# Minibinder variants against a Bacillota diphosphokinase

The target was 2-amino-4-hydroxy-6-hydroxymethyldihydropteridine diphosphokinase from Bacillota.

Target sequence: MNDVYLSIGTNIGEREDNLRLALRLLAEQVTIETVSAVYETAAVGFTNQADFLNIAVHVKTALSPLAMLDVCQAIENELGRVRTIRWGPRVIDLDILLYNNENMNTERLILPHPRMYERAFVLIPLFDVVATQSEQLTKARDIVMQMDANTEGVRHVLQQQSIPSWLK

Starting minibinder sequence: MTERQRRQLELALRAAFPLLFIAQNIGDKRLAREAADLIRRLERSEADGGPGSEEILDEGEDLLRRVRREAARR

Co-folded model of the target and the binder:
């Protein structure tokens, strides 16, 4: 069984329902071990965009990295896009951050995720679900310890929106 | 480090990081520094063979209570 860490984000429609549906679909394909609290991040820009909801998920699976990517993309496609055009924004994004301690650099998949180390809304939820057992996680931890969640605009949701209650 | 000690460290770090982030969100710089220091001490314990003592775990529980109290006040 392989340890895979995912980032899931949504800022369109019923954001909590999107997370709940994504987790339900994910659980049909893999074993969910730990789900982070929900974090809310200010949308970049100055108009009427809703804030993002972001979570991190630790799963166990026998799927290969590319098969796991296929699962993530299938879930994104199932929830669809806001518009009828192909370029419309996705309702939900699922990104693979880490697959065990593997490094990959292929056309379809780069691991560790190439931008995870720069994104507070990825790293902060990740540390709700991680262990300390890799160079990649040690690097991520060093980076997140230099961040400030308030300055980054990443807010821990203290309400009853916790993902564990959503899985029930 | 034994497997038991490693798992204990993993659970402790997973509990400590949210305390850091919540303290940062509520703007309590003292609690944020205490949480960061706890995390660094847990990491040093890993290098020395695990968290080792109930003292570190007791400190974490005290910090949890204080973070919850300050978050509730705001």
């Amino acid at each position: 069984m392989n340890d895979v860490y995912l980032s899931i984000g949504t800022n369109i429609g019923e954001r909590e329902d999107n997370l709940r549906l994504a987790l339900r679909l994910l659980a049909e394909q893999v074993t969910i071990e730990t789900v982070s609290a929900v974090y809310e991040t200010a949308a970049v820009g100055f108009t009427n965009q809703a804030d993002f909801l972001n979570i991190a998920v630790h799963v166990k699976t026998a799927l290969s990295p590319l098969a796991m990517l296929d699962v993530c993309q299938a879930i994104e496609n199932e929830l669809g896009r806001v518009r009828t055009i192909r370029w419309g924004p996705r309702v939900i994004d699922l990104d693979i951050l880490l697959y065990n301690n593997e490094n990959m650099n292929t056309e379809r998949l780069i691991l560790p995720h190439p931008r995870m180390y720069e994104r507070a809304f990825v790293l902060i939820p990740l540390f709700d679900v991680v262990a300390t057992q890799s160079e990649q996680l040690t690097k991520a931890r060093d980076i997140v310890m230099q961040m400030d969640a308030n300055t980054e605009g990443v807010r821990h949701v203290l309400q009853q929106q916790s993902i564990p209650s959503w899985l029930k | 480090m034994t497997e038991r000690q490693r798992r204990q460290l993993e659970l402790a770090l997973r509990a400590a990081f949210p305390l850091l982030f919540i303290a940062q969100n509520i703007g309590d710089k003292r609690l944020a520094r205490e949480a960061a220091d706890l995390i660094r001490r847990l990491e040093r314990s890993e290098a020395d063979g695990g968290p080792g003592s109930e003292e570190i775990l007791d400190e974490g529980e005290d910090l949890l209570r204080r973070v919850r109290r300050e978050a509730a006040r705001r």

All structures and binding changes described here were computed, not measured.

## The middle of the binder's first helix

The first variant, Phe17Glu, replaced a binder ring that lay against target Phe127, Arg141, Val144 and Met145. The prediction flagged a large affinity loss relative to the parent sequence. No reliable bound arrangement emerged, probably because a charged carboxylate suited this mostly hydrophobic patch poorly.

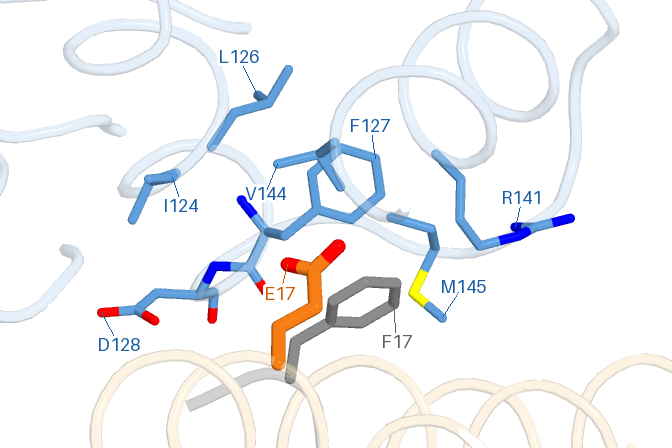
Phe17Glu laid onto the parent's pose, with the old side chain gray, the new one orange, and target residues including Phe127 and Met145 blue. Here and below, any dashes link polar atoms that lie close in one sampled model; the description keeps to bonds found in a majority of the models.

Phe21Thr removed a ring touching target Ile124, Val144 and Ala149, while Leu42Val changed a second-helix residue without lasting target contact. This variant was predicted to bind far more tightly and became the parent sequence. Thr21 rested on target Tyr39 and Ile124, and binder Gln24 and Asn25 gained hydrogen bonds to target Asn150. The smaller side chain may have let the helix settle, although neither mutation was tested alone.

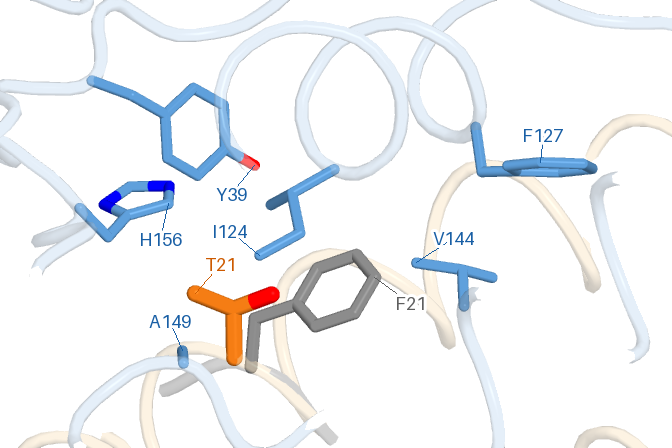
Phe21Thr beside target Tyr39, Ile124, Val144 and Ala149.

## Around target Ala131 and Met145

Glu10Ile, Ala36Lys and Arg68Glu came together. Binder Glu10 had touched target Ala131, Ala36 had grazed target Met145, and Arg68 had no steady partner on the target. Introducing them gave tighter predicted binding, and all three were carried forward. Ile10 still touched Ala131, while Lys36 lay along Met145 and hydrogen-bonded to its backbone. Lysine's reach plausibly helped, though its share was not isolated.

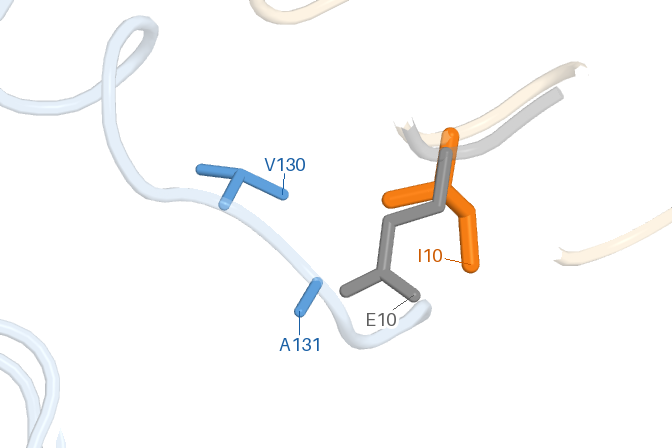
Glu10Ile beside target Val130 and Ala131.

Phe17Trp enlarged the binder ring beside target Met145, Ile22Tyr replaced a contact with target His156, and Leu64Lys lay off the interface. The computed verdict was weaker binding. Trp17 kept the old ring's partners, but Tyr22 touched target Leu158 instead of His156, and the backbones of binder Gln24 and Asn25 lost their hydrogen bonds to target Asn150. Either larger ring could have displaced the helix.

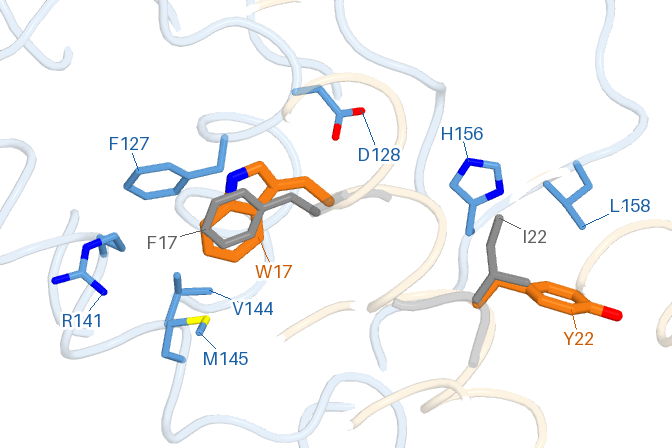
Phe17Trp and Ile22Tyr with target Phe127, Met145, His156 and Leu158.

Lys36Ala removed the side chain bonded to target Met145, alongside Leu57Met at a noncontacting third-helix position. Together they made the modelled binding far worse. Ala36 only brushed Met145, which supported a role for lysine without excluding an effect of Met57.

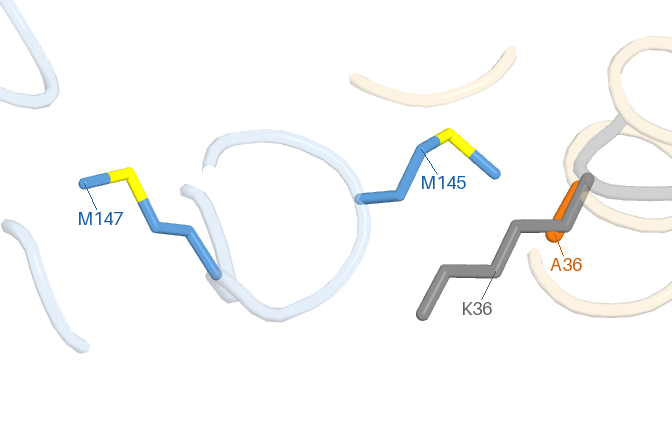
Lys36Ala near target Met145 and Met147.

## The target's Asn150 region and neighbouring surfaces

The next variant combined Gln24Ala, Asn25Arg and Lys36Phe. The old side chains had all hydrogen-bonded to target backbone: Gln24 at Met147 and Ala149, Asn25 at Val154 and His156, and Lys36 at Met145. A large drop in predicted affinity was flagged. The binder could not be placed with confidence, perhaps because alanine and phenylalanine lack side-chain hydrogen-bonding groups and arginine is much longer than asparagine.

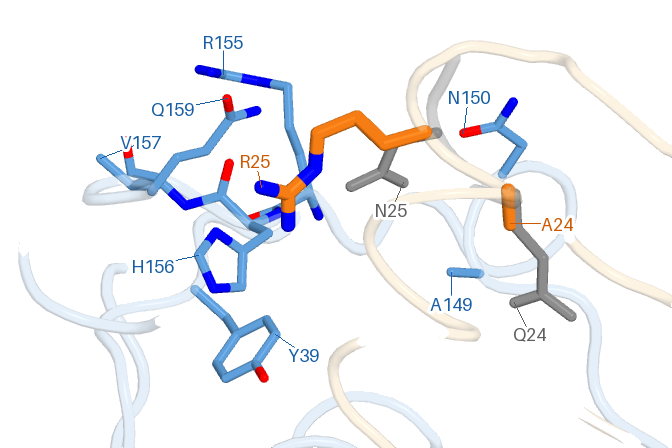
Asn25Arg and Gln24Ala laid onto the parent's pose near target Ala149, Asn150 and His156.

Phe17Met and Thr21Tyr changed the binder residues lying against target Phe127 and Ile124, respectively. For this pair, binding was expected to be far looser. Met17 lacked the contact with target Val144, and although Tyr21 hydrogen-bonded to the Ile124 backbone, the binder's bonds to target Asn150 disappeared. As with Phe21, a ring at position 21 may have kept them from forming.

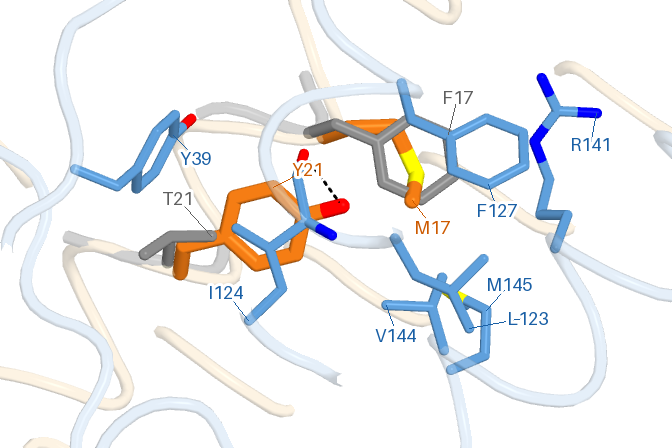
Thr21Tyr and Phe17Met among target Tyr39, Ile124, Phe127 and Val144.

Ile22Leu alone reshaped the side chain resting on target His156. Once it was introduced, predicted binding weakened. Leu22 kept His156 and also reached target Leu158, so lost contacts did not explain the result. Isoleucine's branching close to the backbone may simply have fitted better.

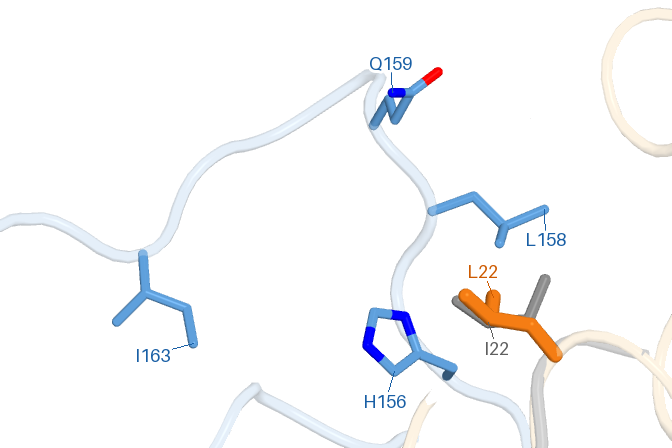
Ile22Leu beside target His156 and Leu158.

Pro18Asn, Leu20Ser and Ile22Ser made the first helix more polar. Pro18 had skimmed target Tyr39, Asp128 and His156, Leu20 had grazed target Met145, and Ile22 had leaned on His156. The predicted verdict was much worse binding. No dependable complex formed in the model, possibly because too much nonpolar surface had gone.

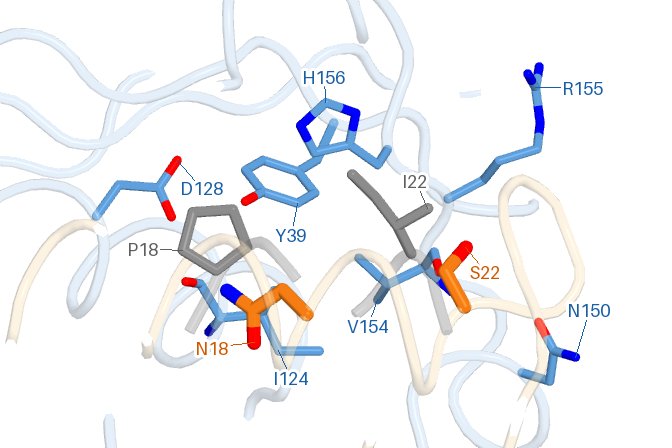
Pro18Asn and Ile22Ser laid onto the parent's pose near target Tyr39, Asp128 and His156.

Ala15Gly, Asn25Glu and Arg74Glu followed. Binder Ala15 had lightly touched target Trp166, Asn25 had bonded to target Asn150, Val154 and His156, and Arg74 had made no lasting contact. The calculation flagged a steep affinity loss. Placement was uncertain: glutamate cannot donate hydrogen bonds as asparagine does, and glycine tends to destabilize helices, so either could have contributed.

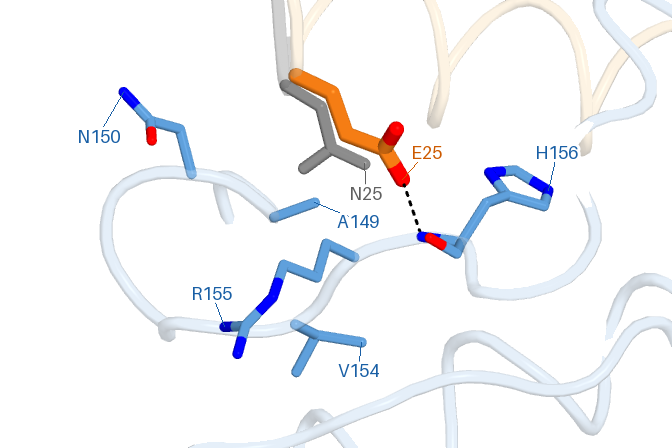
Asn25Glu with target Asn150, Val154, Arg155 and His156.

Ala12Arg altered a binder position off the interface, while Ile22Asn put an amide in place of the hydrocarbon against target His156. This variant was predicted to bind far more loosely. It had no convincing docked position, consistent with a need for nonpolar contact at position 22, though Arg12 could also have mattered.

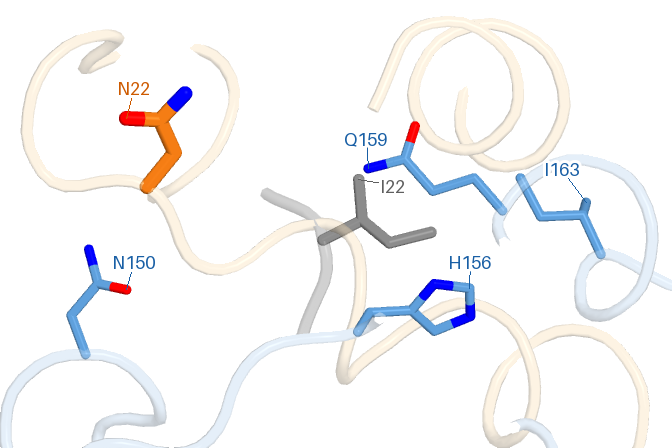
Ile22Asn laid onto the parent's pose beside target Asn150 and His156.

## Along the first helix and across to the second

Arg14Met replaced a residue that hydrogen-bonded to target Thr34 and touched target Asp128 and Val129. With it, Thr21Ile enlarged the residue on target Tyr39 and Ile124. Introducing both loosened the modelled binding. Met14 touched only target Val129 and Val130, while Ile21 added target Ala149. Losing arginine's hydrogen bond and its charge near Asp128 may have hurt, as may the extra bulk at position 21.

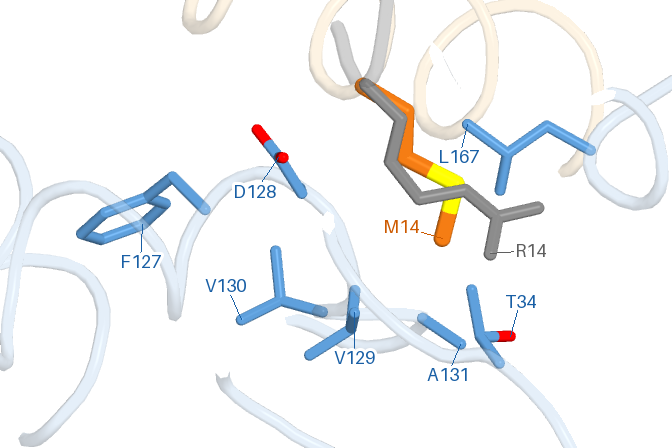
Arg14Met near target Thr34, Asp128, Val129 and Val130.

Leu19Ala shortened a first-helix side chain with no persistent target contact. The computed verdict was greatly improved binding, and this variant became the parent sequence. Ala19 made no steady contact either, but binder Arg6 now touched target Gln133 and binder Leu13 touched target Arg141, while the Asn25 backbone lost its bond to target Asn150. The helix may have shifted favorably, although these contacts did not clearly explain so large a gain.

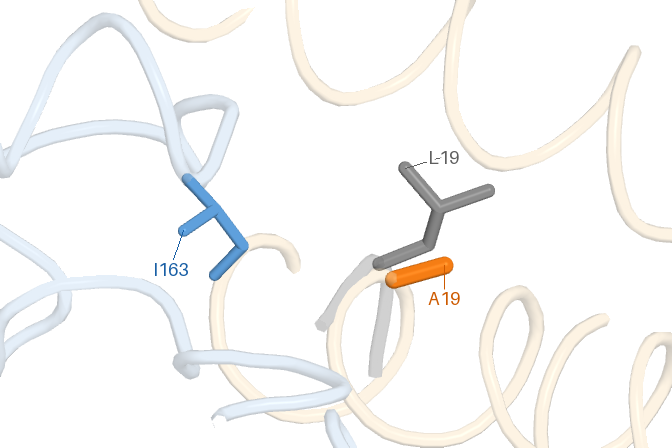
Leu19Ala with target Ile163.

Arg14Lys, Lys36Met and Glu43Phe were combined next. Binder Arg14 now bonded to the backbone of target Asp128 and Val130, Lys36 to that of target Met145, and Glu43 formed a salt bridge with target Arg141. These mutations made predicted binding far worse. The model gave no trustworthy complex, perhaps because methionine and phenylalanine could not replace the polar links and lysine lacked arginine's forked hydrogen-bonding group.

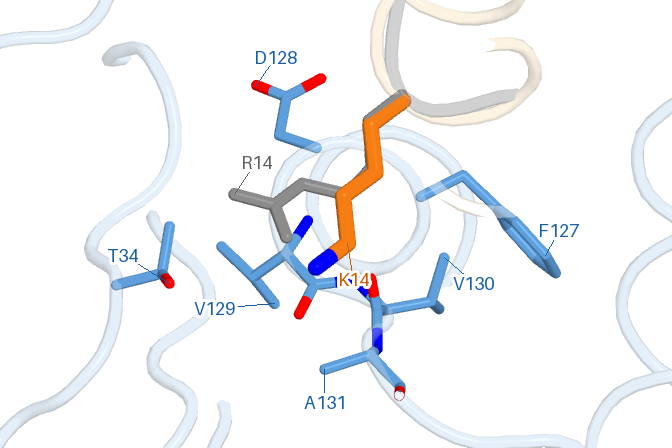
Arg14Lys laid onto the parent's pose near target Asp128, Val129 and Val130.

Leu13Gln, Gln24Ile and Lys36Asp changed residues that had touched target Arg141, Ala149 and Met145, respectively. The prediction flagged a major loss of affinity. No bound position was well defined. Ile24 could not offer an amide, Asp36 was short and negative beside a backbone carbonyl, and Gln13 was more polar than leucine, so any of them might have been responsible.

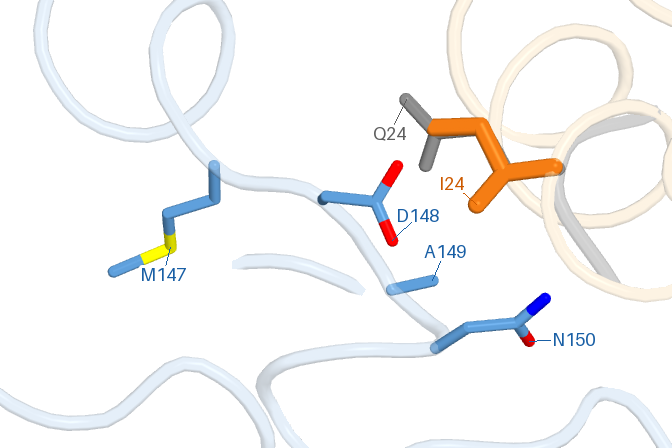
Gln24Ile laid onto the parent's pose beside target Met147, Asp148, Ala149 and Asn150.

Ile22Ala alone trimmed the side chain on target His156 to a methyl group. Binding was expected to be far looser. The binder's placement became unreliable, suggesting that this position needed enough bulk as well as nonpolar character.

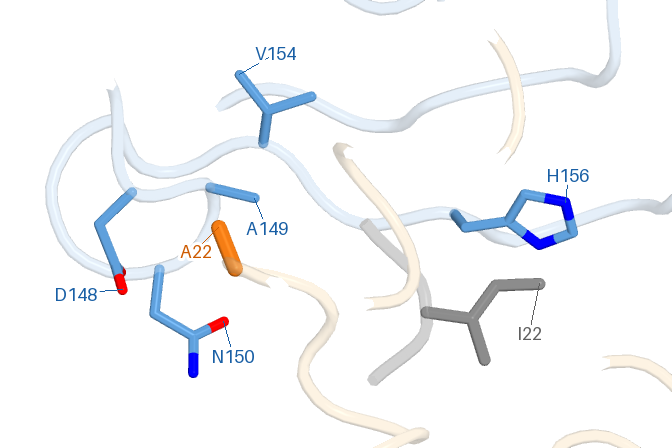
Ile22Ala laid onto the parent's pose near target Asn150, Val154 and His156.

## The whole interface

The best design carried Glu10Ile, Leu19Ala, Phe21Thr, Ala36Lys, Leu42Val and Arg68Glu. It was predicted to bind far better than the start, with a confidently modelled interface.

Final sequence: MTERQRRQLILALRAAFPALTIAQNIGDKRLAREAKDLIRRVERSEADGGPGSEEILDEGEDLLRRVEREAARR

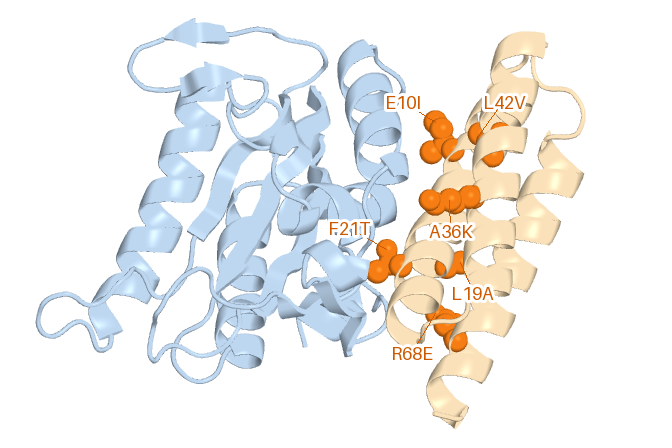
The final complex, with the target pale blue, the binder pale orange, and side chains that differ from the start as orange spheres.

The predictions favored an interface carried mainly by the binder's first helix. Its packing came from phenylalanine at 17 on the patch around target Phe127, a small threonine at 21 against target Tyr39 and Ile124, and isoleucine at 22 on target His156. Alanine was preferred to leucine at 19, despite lacking steady contact.

Around that core, they favored side chains that hydrogen-bonded to target backbone: binder Arg14, the amides Gln24 and Asn25, and Lys36, with Glu43 adding a salt bridge to target Arg141. They disfavored negative charge at 17, larger residues at 21, every tested replacement for isoleucine at 22, and removal of those polar links. Only positions 17, 19 and 22 were changed alone, so the other preferences remained more tentative.